Side-chain substitutions in a minibinder against FtsE

The target, cell division ATP-binding protein FtsE from Alphaproteobacteria: MIRFENVGLRYGTEAEVLRDISFTLRPGSFHFLTGASGAGKSSLLKLMYLAHRPSRGLVTLFGRDMALATRRDLPELRRQIGVVFQDFALLDHLSALDNVALPLRMAGTREADVVAHCSEILRWVGLGGHLHAKPSTLSGGQKQRVAIARSVINRPRLLLADEPTGNVDDGIGMRLLYLFEELYKLGTTVVIATHNEALIRRFDHPRLHLDNGRLLVLPPRGNRGQDGRGQDGRLQDARPNDQQWE

The starting design, a minibinder of 63 residues: MKELVQEIIEKVKKRGEFRPQEAQVLAWLIREGLITKENIEEIKELIKKAPDFVKFELLPEVQ

Predicted structure:
């Protein structure tokens, strides 16, 4: 899926913000990306969604060496990567449905199929009553659900989230993590950058931990928290219906 | 569509960088012929300071 080999990243003439980063992500894996503010989390994500090229080292994405990728390859590669931002990155002049429709419309999908698919995914994220709402009328939690729907409407292979709960209250943040968990269970490869320790403990996935620009891959901690009854240490929570968002 | 293009340009100017979604939408709107010549010139100025991924997405469309 993704492989980094001795990757460094530097902006201009400054010291490297990422130093000798090496790791592999397998298809269908889930990782938290952790570390203090300023440790390089957003910079690492930018390499994964191709916003920057590394200053040194090798990045392999979907089995393809990025040093050999052509200008024509990049749009296709980016279509396989969904990205969710802390500030939602929604377009305010578009309704919720029209925001979610963008990847399909840009791909030339028939309008009847666009409306059907976007309505379905918006209902799935609990926004069936808000299809035509503009972002300015939505709560932060609702905006982020629109952003998640947009990010996955074209079934990307990789889903990246940069502090996706940073602008919502803690209760909504927990519910958003359940949504990412459902996408992971459906086979999407997921990486979530967060500093929220409660969420990291609750969902107990491996961590890509950044410290001073260096990366350490940490295994799951094991389940000893509120549900410390499970032998496998995993959450056994099923999402029953859309009312969980209320 | 004019309001959407102007929204993207203003957000990029304020934030100082493109989101991937914004570059993709602008490229698409240029290909569809839905952007004015004035807005294309503004986009060209924003591209000059952008990282390579943005240039790869947008440069073919503004030339």
């Amino acid at each position: 899926m993704i492989r980094f080999e001795n990757v460094g990243l530097r902006y201009g003439t400054e010291a490297e913000v990422l130093r000798d980063i090496s790791f592999t992500l397998r298809p269908g894996s889930f990782h938290f990306l952790t570390g203090a503010s300023g440790a390089g989390k957003s910079s690492l994500l930018k390499l994964m969604y191709l916003a920057h090229r590394p200053s040194r080292g090798l990045v392999t994405l979907f089995g393809r060496d990025m040093a050999l990728a052509t200008r024509r390859d990049l749009p296709e590669l980016r279509r396989q990567i969904g990205v969710v931002f802390q500030d939602f990155a929604l377009l305010d002049h578009l309704s919720a449905l029209d925001n979610v429709a963008l990847p399909l419309r840009m791909a030339g999908t028939r309008e009847a199929d666009v409306v059907a698919h976007c309505s379905e995914i918006l209902r799935w994220v609990g926004l069936g009553g808000h299809l035509h709402a503009k972002p300015s009328t939505l709560s932060g939690g609702q905006k982020q659900r629109v952003a998640i729907a947009r990010s996955v409407i074209n079934r990307p292979r990789l889903l990246l989230a940069d502090e996706p709960t940073g602008n919502v209250d803690d209760g909504i943040g927990m519910r958003l993590l359940y949504l990412f968990e459902e996408l992971y269970k459906l086979g999407t490869t997921v990486v979530i950058a967060t500093h929220n320790e409660a969420l990291i403990r609750r969902f107990d996935h491996p961590r890509l931990h950044l410290d001073n620009g260096r990366l350490l891959v940490l295994p799951p901690r094991g389940n000893r928290g509120q549900d410390g009854r499970g032998q496998d240490g995993r959450l056994q929570d099923a999402r029953p219906n859309d009312q969980q968002w209320e | 569509m004019k309001e959407l293009v102007q929204e993207i340009i203003e957000k990029v100017k304020k934030r100082g960088e493109f989101r991937p979604q914004e570059a993709q939408v602008l490229a698409w709107l240029i290909r569809e012929g839905l952007i004015t010549k004035e807005n294309i010139e503004e986009i060209k100025e924003l591209i000059k300071k952008a990282p390579d991924f943005v240039k790869f997405e947008l440069l073919p469309e503004v030339q």

The site on FtsE combined exposed hydrophobic side chains with many charged ones. The binder's first helix lay along a target loop running from D87 to L94. Its second helix met target Y49, F85, L102, M106 and R150, and its fourth helix faced target L50 and A51 and a helix bearing R71, L74 and R78. All structures and outcomes described here were predicted by computation, and none was measured. Each variant carried one substitution and was compared with the incumbent, the best design up to that point.

E7R reversed a charge in the binder's first helix, where E7 lay against target L91 and D92 and hydrogen-bonded to the backbone of D92 and H93 and to the H93 side chain. The modelled interface deteriorated sharply. R7 only grazed target H93, the binder shifted, and its E57 lost a salt bridge to target R78. Arginine might have seemed a good partner for the acidic D92, but it cannot accept hydrogen bonds as a carboxylate does, and those bonds probably mattered more.

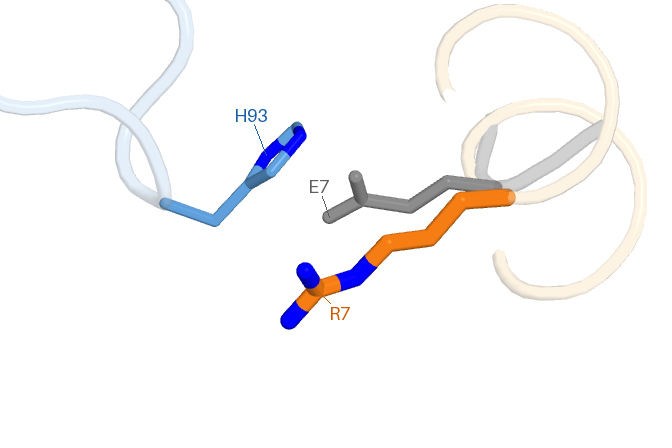
E7R near target H93, with the old binder laid onto the new pose, the old side chain in gray, the new one in orange and the target in blue. The close-ups each come from a single predicted structure, whose polar contacts are dashed; the text follows the consensus of the predictions, so the two can differ.

Q21I replaced a second-helix glutamine that hydrogen-bonded to the backbone of target V83 and rested against R150. The calculation favored this variant, and it became the incumbent. I21 gave up the hydrogen bond but kept the contact with target R150 and added L102. A hydrophobic neighbor for that leucine was apparently worth more than the polar bond.

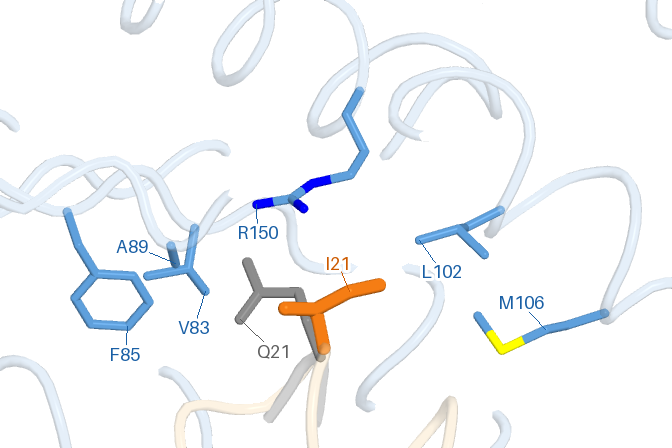
Q21I with target V83, F85, A89, L102, M106 and R150.

Further along that helix, W28I exchanged the indole lying on target R105 and M106 for a smaller, branched side chain. It was strongly disfavored, and the binder could no longer be placed reliably on the target. No new contacts could be read, but the result suggested that hydrophobicity alone was not enough here.

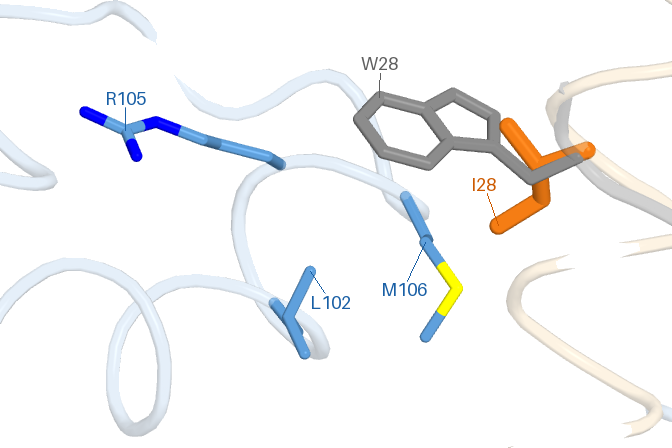
W28I laid onto the earlier design's pose, with target L102, R105 and M106.

P51W altered a binder loop whose proline touched target A51 and H52. The modelled interface deteriorated. Despite its size, the tryptophan found no consistent partner on the target. The compact proline may have fitted better, or helped to shape the loop leading into the fourth helix.

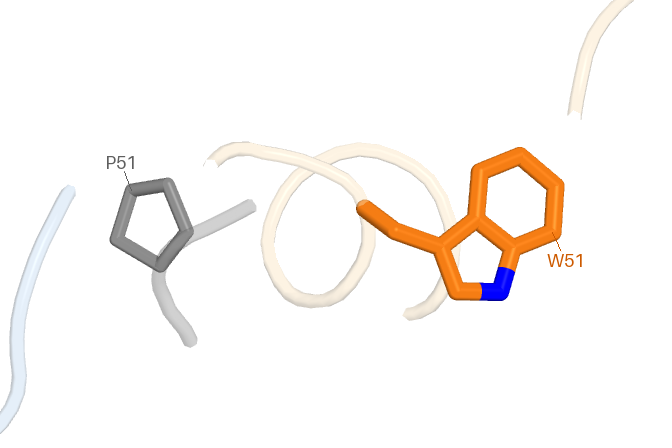
P51W with the old binder laid onto the new pose and no target residue near enough to be drawn.

E7L put an uncharged side chain in place of the glutamate that hydrogen-bonded to target D92 and H93 while sitting close to the negative charge of D92. The calculation disfavored it heavily. L7 touched only target H93 and made no hydrogen bonds. Any relief of charge repulsion seemed a small return for losing the hold on the loop's backbone.

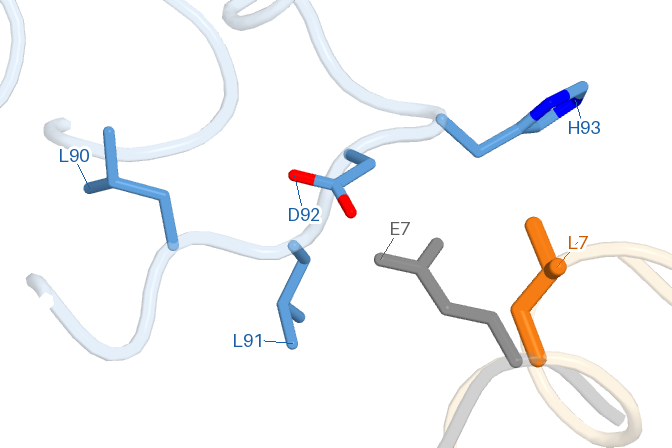
E7L with target L90, L91, D92 and H93.

In the binder's fourth helix, F53K replaced a ring that rested on target L50 and A51. A large deterioration followed, with no dependable bound arrangement predicted. Lysine removed the aromatic surface and would have brought a positive charge near target R78, and either could have contributed.

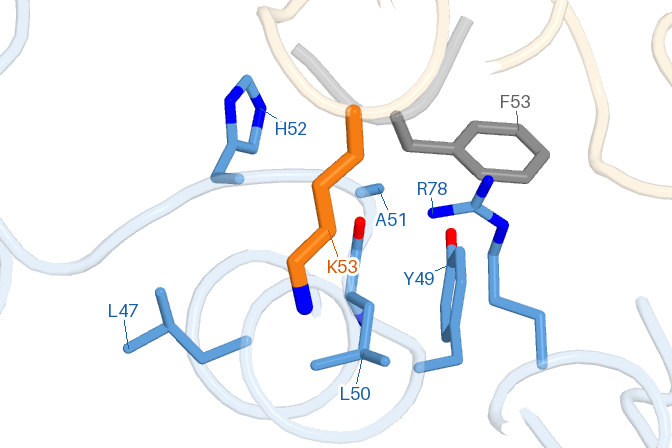
F53K laid onto the earlier design's pose, with target L47, Y49, L50, A51, H52 and R78.

D52S changed the neighboring binder aspartate, which formed a salt bridge with target R53. The calculation had no clear preference, so the incumbent stayed. S52 merely brushed target A51 and H52, which implied that the lost salt bridge had added little.

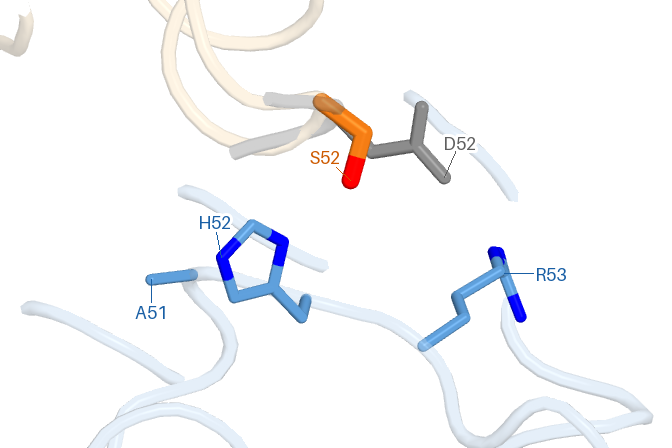
D52S with target A51, H52 and R53.

W28H placed a smaller ring where the binder's tryptophan met target R105 and M106. The modelled interface held about level, and W28 was retained. H28 kept the contact with target M106 but not with R105. Set beside the isoleucine result, this suggested that a flat ring against M106 mattered more than size.

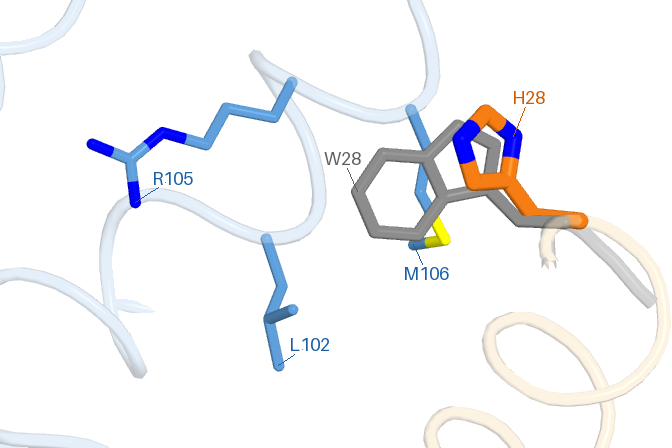
W28H with target L102, R105 and M106.

V25W enlarged a second-helix residue that touched target L102 and M106. It was neither favored nor disfavored, and was not carried forward. W25 also reached target L91 and R150, while binder P20 and Q24 gained contacts with target R78. However, binder K11 lost its hydrogen bond to target L90, and binder R15 its salt bridge to target D87. The gains and losses plausibly cancelled.

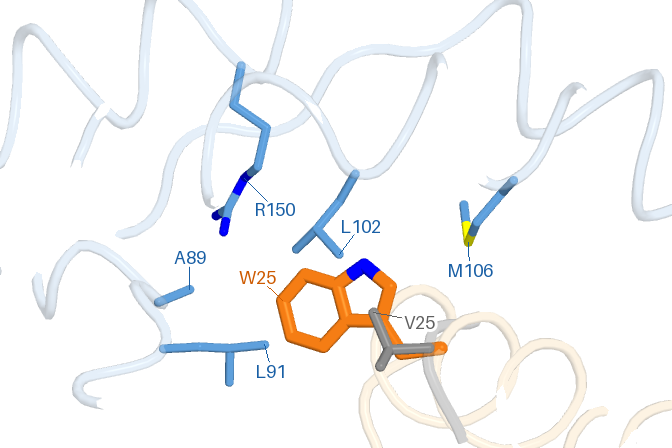
V25W with target A89, L91, L102, M106 and R150.

F56E introduced an acid into the fourth helix, where phenylalanine lay against target R71 and L74. The modelled interface improved, and F56E joined Q21I in the incumbent. E56 preserved those contacts and formed salt bridges with target R53, R71 and R78. Matching this cluster of positive charges probably outweighed the contacts lost nearby, between binder P51 and target H52 and between binder F53 and target L50.

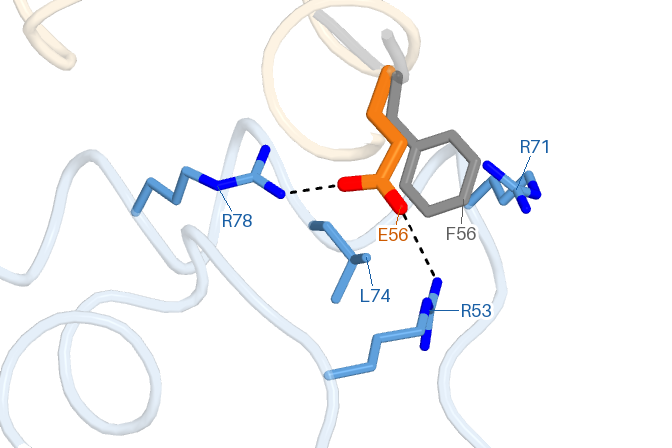
F56E with target R53, R71, L74 and R78.

E7L was then made in this new incumbent, whose E7 still touched target L91 and hydrogen-bonded to D92 and H93. Once more the calculation strongly disfavored it. L7 contacted only target H93, and binder L4 lost target L94, although binder V25 gained target M106. The added salt bridges in the fourth helix evidently could not stand in for the hydrogen bonds of E7.

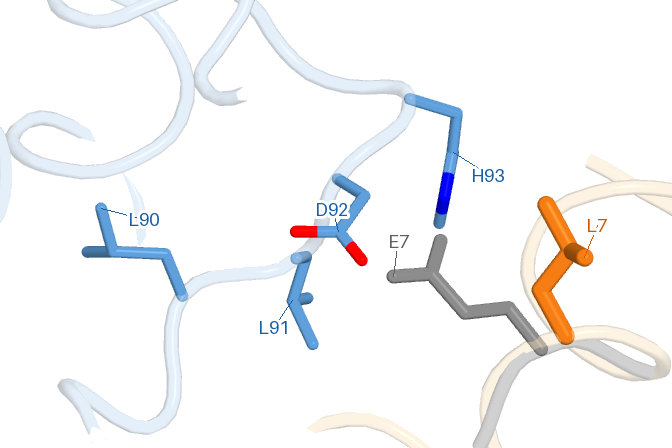
E7L in the design carrying Q21I and F56E, with target L90, L91, D92 and H93.

One helical turn away, K11L removed a lysine that hydrogen-bonded to the backbone of target L90 and paired with the charge of D92. The modelled interface fared about the same, and the incumbent stood. L11 made only glancing contact with target L90 and L91, while binder V25 picked up target M106. Although K11 and E7 engaged the same loop, the lysine's bonds appeared much easier to spare.

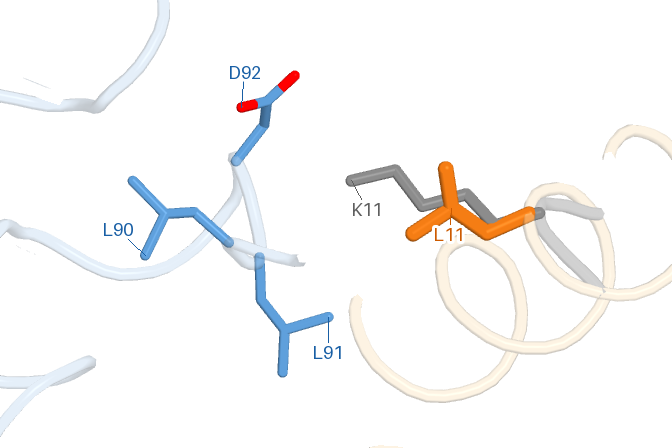
K11L with target L90, L91 and D92.

I8L moved the branch point of a first-helix side chain resting on target L91. The calculation was essentially indifferent, and I8 stayed. L8 met the same leucine, while binder V25 gained target M106 and binder I21 lost target L102. Either isomer seemed able to cover this hydrophobic spot.

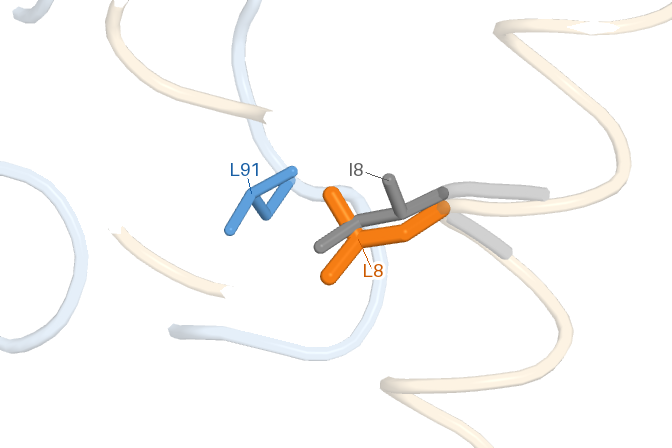
I8L with target L91.

F53W enlarged the binder ring that now lay against target A51 and R78. This substitution was favored and entered the incumbent alongside Q21I and F56E. W53 had the same partners, so the contacts alone did not explain the gain. The broader indole may have covered the alanine and arginine more fully.

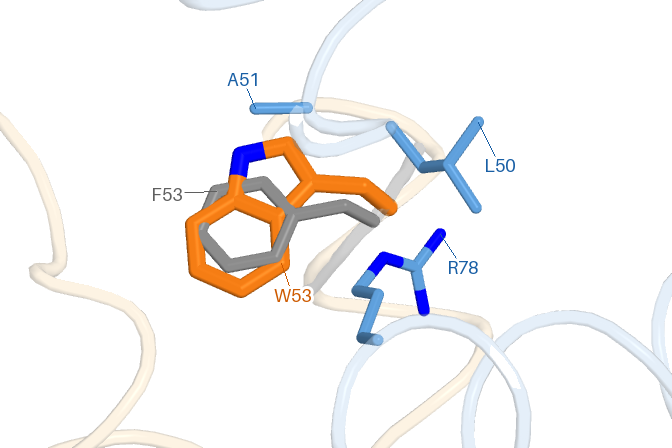
F53W with target L50, A51 and R78.

W53D swapped that indole, with its contacts to target A51 and R78, for a short acid. The modelled interface deteriorated. D53 still touched both residues, and binder D52 gained a backbone hydrogen bond with target A51. Yet binder E56 no longer packed against target R71 and L74, nor binder E57 against target P75. A large ring at position 53 may therefore have helped to seat the rest of the helix.

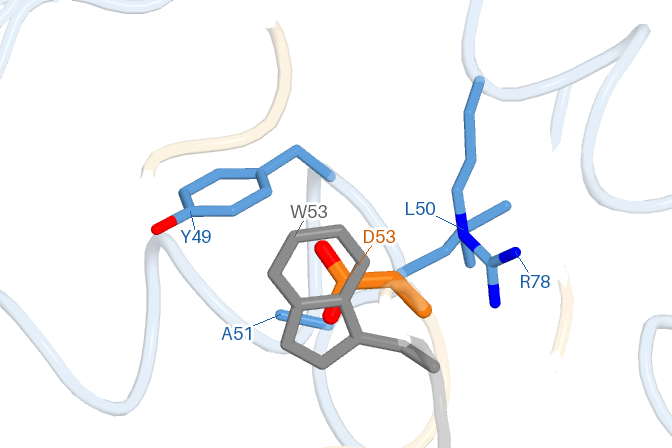
W53D with target Y49, L50, A51 and R78.

W53Y offered a phenol in place of the same indole on target A51 and R78. The calculation disfavored it. Y53 touched target L50, A51, H52, R53 and L74, hydrogen-bonded to R53 and, through its backbone, to R78. Other contacts appeared nearby, but binder E56 lost its salt bridge to target R78 and binder E57 lost target P75. Those losses may have been decisive, since reaching more target residues brought no net benefit.

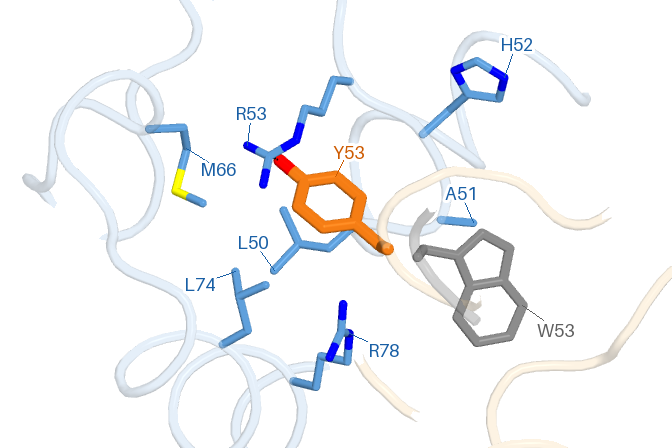
W53Y with target L50, A51, H52, R53, M66, L74 and R78.

W28Y made the same exchange in the second helix, at the tryptophan touching target R105 and M106. The modelled interface neither improved nor deteriorated appreciably, and W28 remained. Like histidine, tyrosine kept only target M106, supporting the inference that this position needed an aromatic ring but could do without R105.

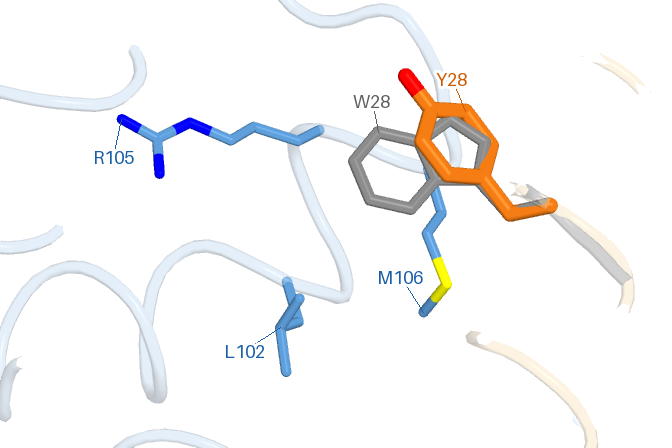
W28Y with target L102, R105 and M106.

I21M put a longer, more flexible side chain where the binder's isoleucine met target L102 and R150. The calculation rated the two about equally, leaving the incumbent in place. M21 kept those contacts and extended to target P103 and M106. The cost of ordering a flexible methionine may have offset the added packing.

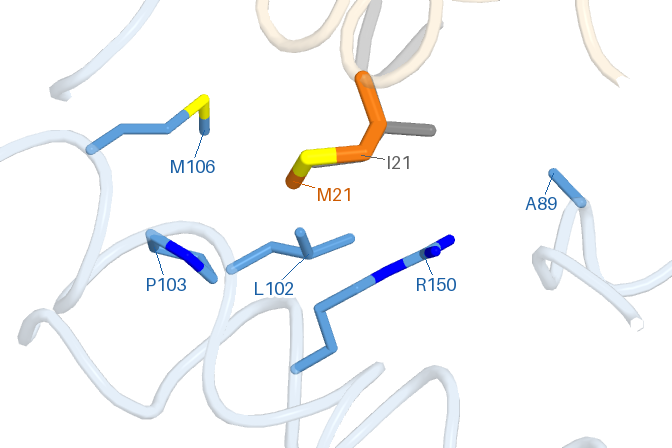
I21M with target A89, L102, P103, M106 and R150.

The best design overall carried Q21I, F56E and F53W: MKELVQEIIEKVKKRGEFRPIEAQVLAWLIREGLITKENIEEIKELIKKAPDWVKEELLPEVQ

The calculation favored it over the start by a wide margin and predicted its interface with confidence. In this model, binder E56 lay against target R71 and L74 but kept a salt bridge only to R78, an arginine also engaged by binder W53 and E57.

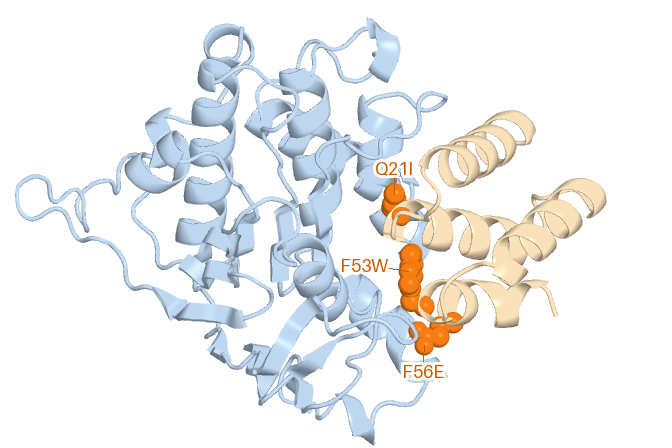
The whole final complex, with the target in pale blue, the binder in pale orange and the substituted side chains I21, W53 and E56 as orange spheres.

Against this face of FtsE, the predictions favored a glutamate at binder position 7 to hydrogen-bond with the target loop at D92 and H93, despite the like charge nearby. In the second helix they favored a hydrophobic residue at 21, isoleucine or methionine, against target L102 and R150, and an aromatic ring at 28 against target M106. In the fourth helix they favored tryptophan at 53 on target A51 and R78, and glutamate at 56 among the target's arginines. Binder positions 8, 11, 25 and 52 each tolerated the one alternative tried, without a predicted gain. The choices to avoid, by the same predictions, were above all arginine or leucine at 7, isoleucine at 28 and lysine at 53, followed by tryptophan in place of P51 and aspartate or tyrosine in place of W53.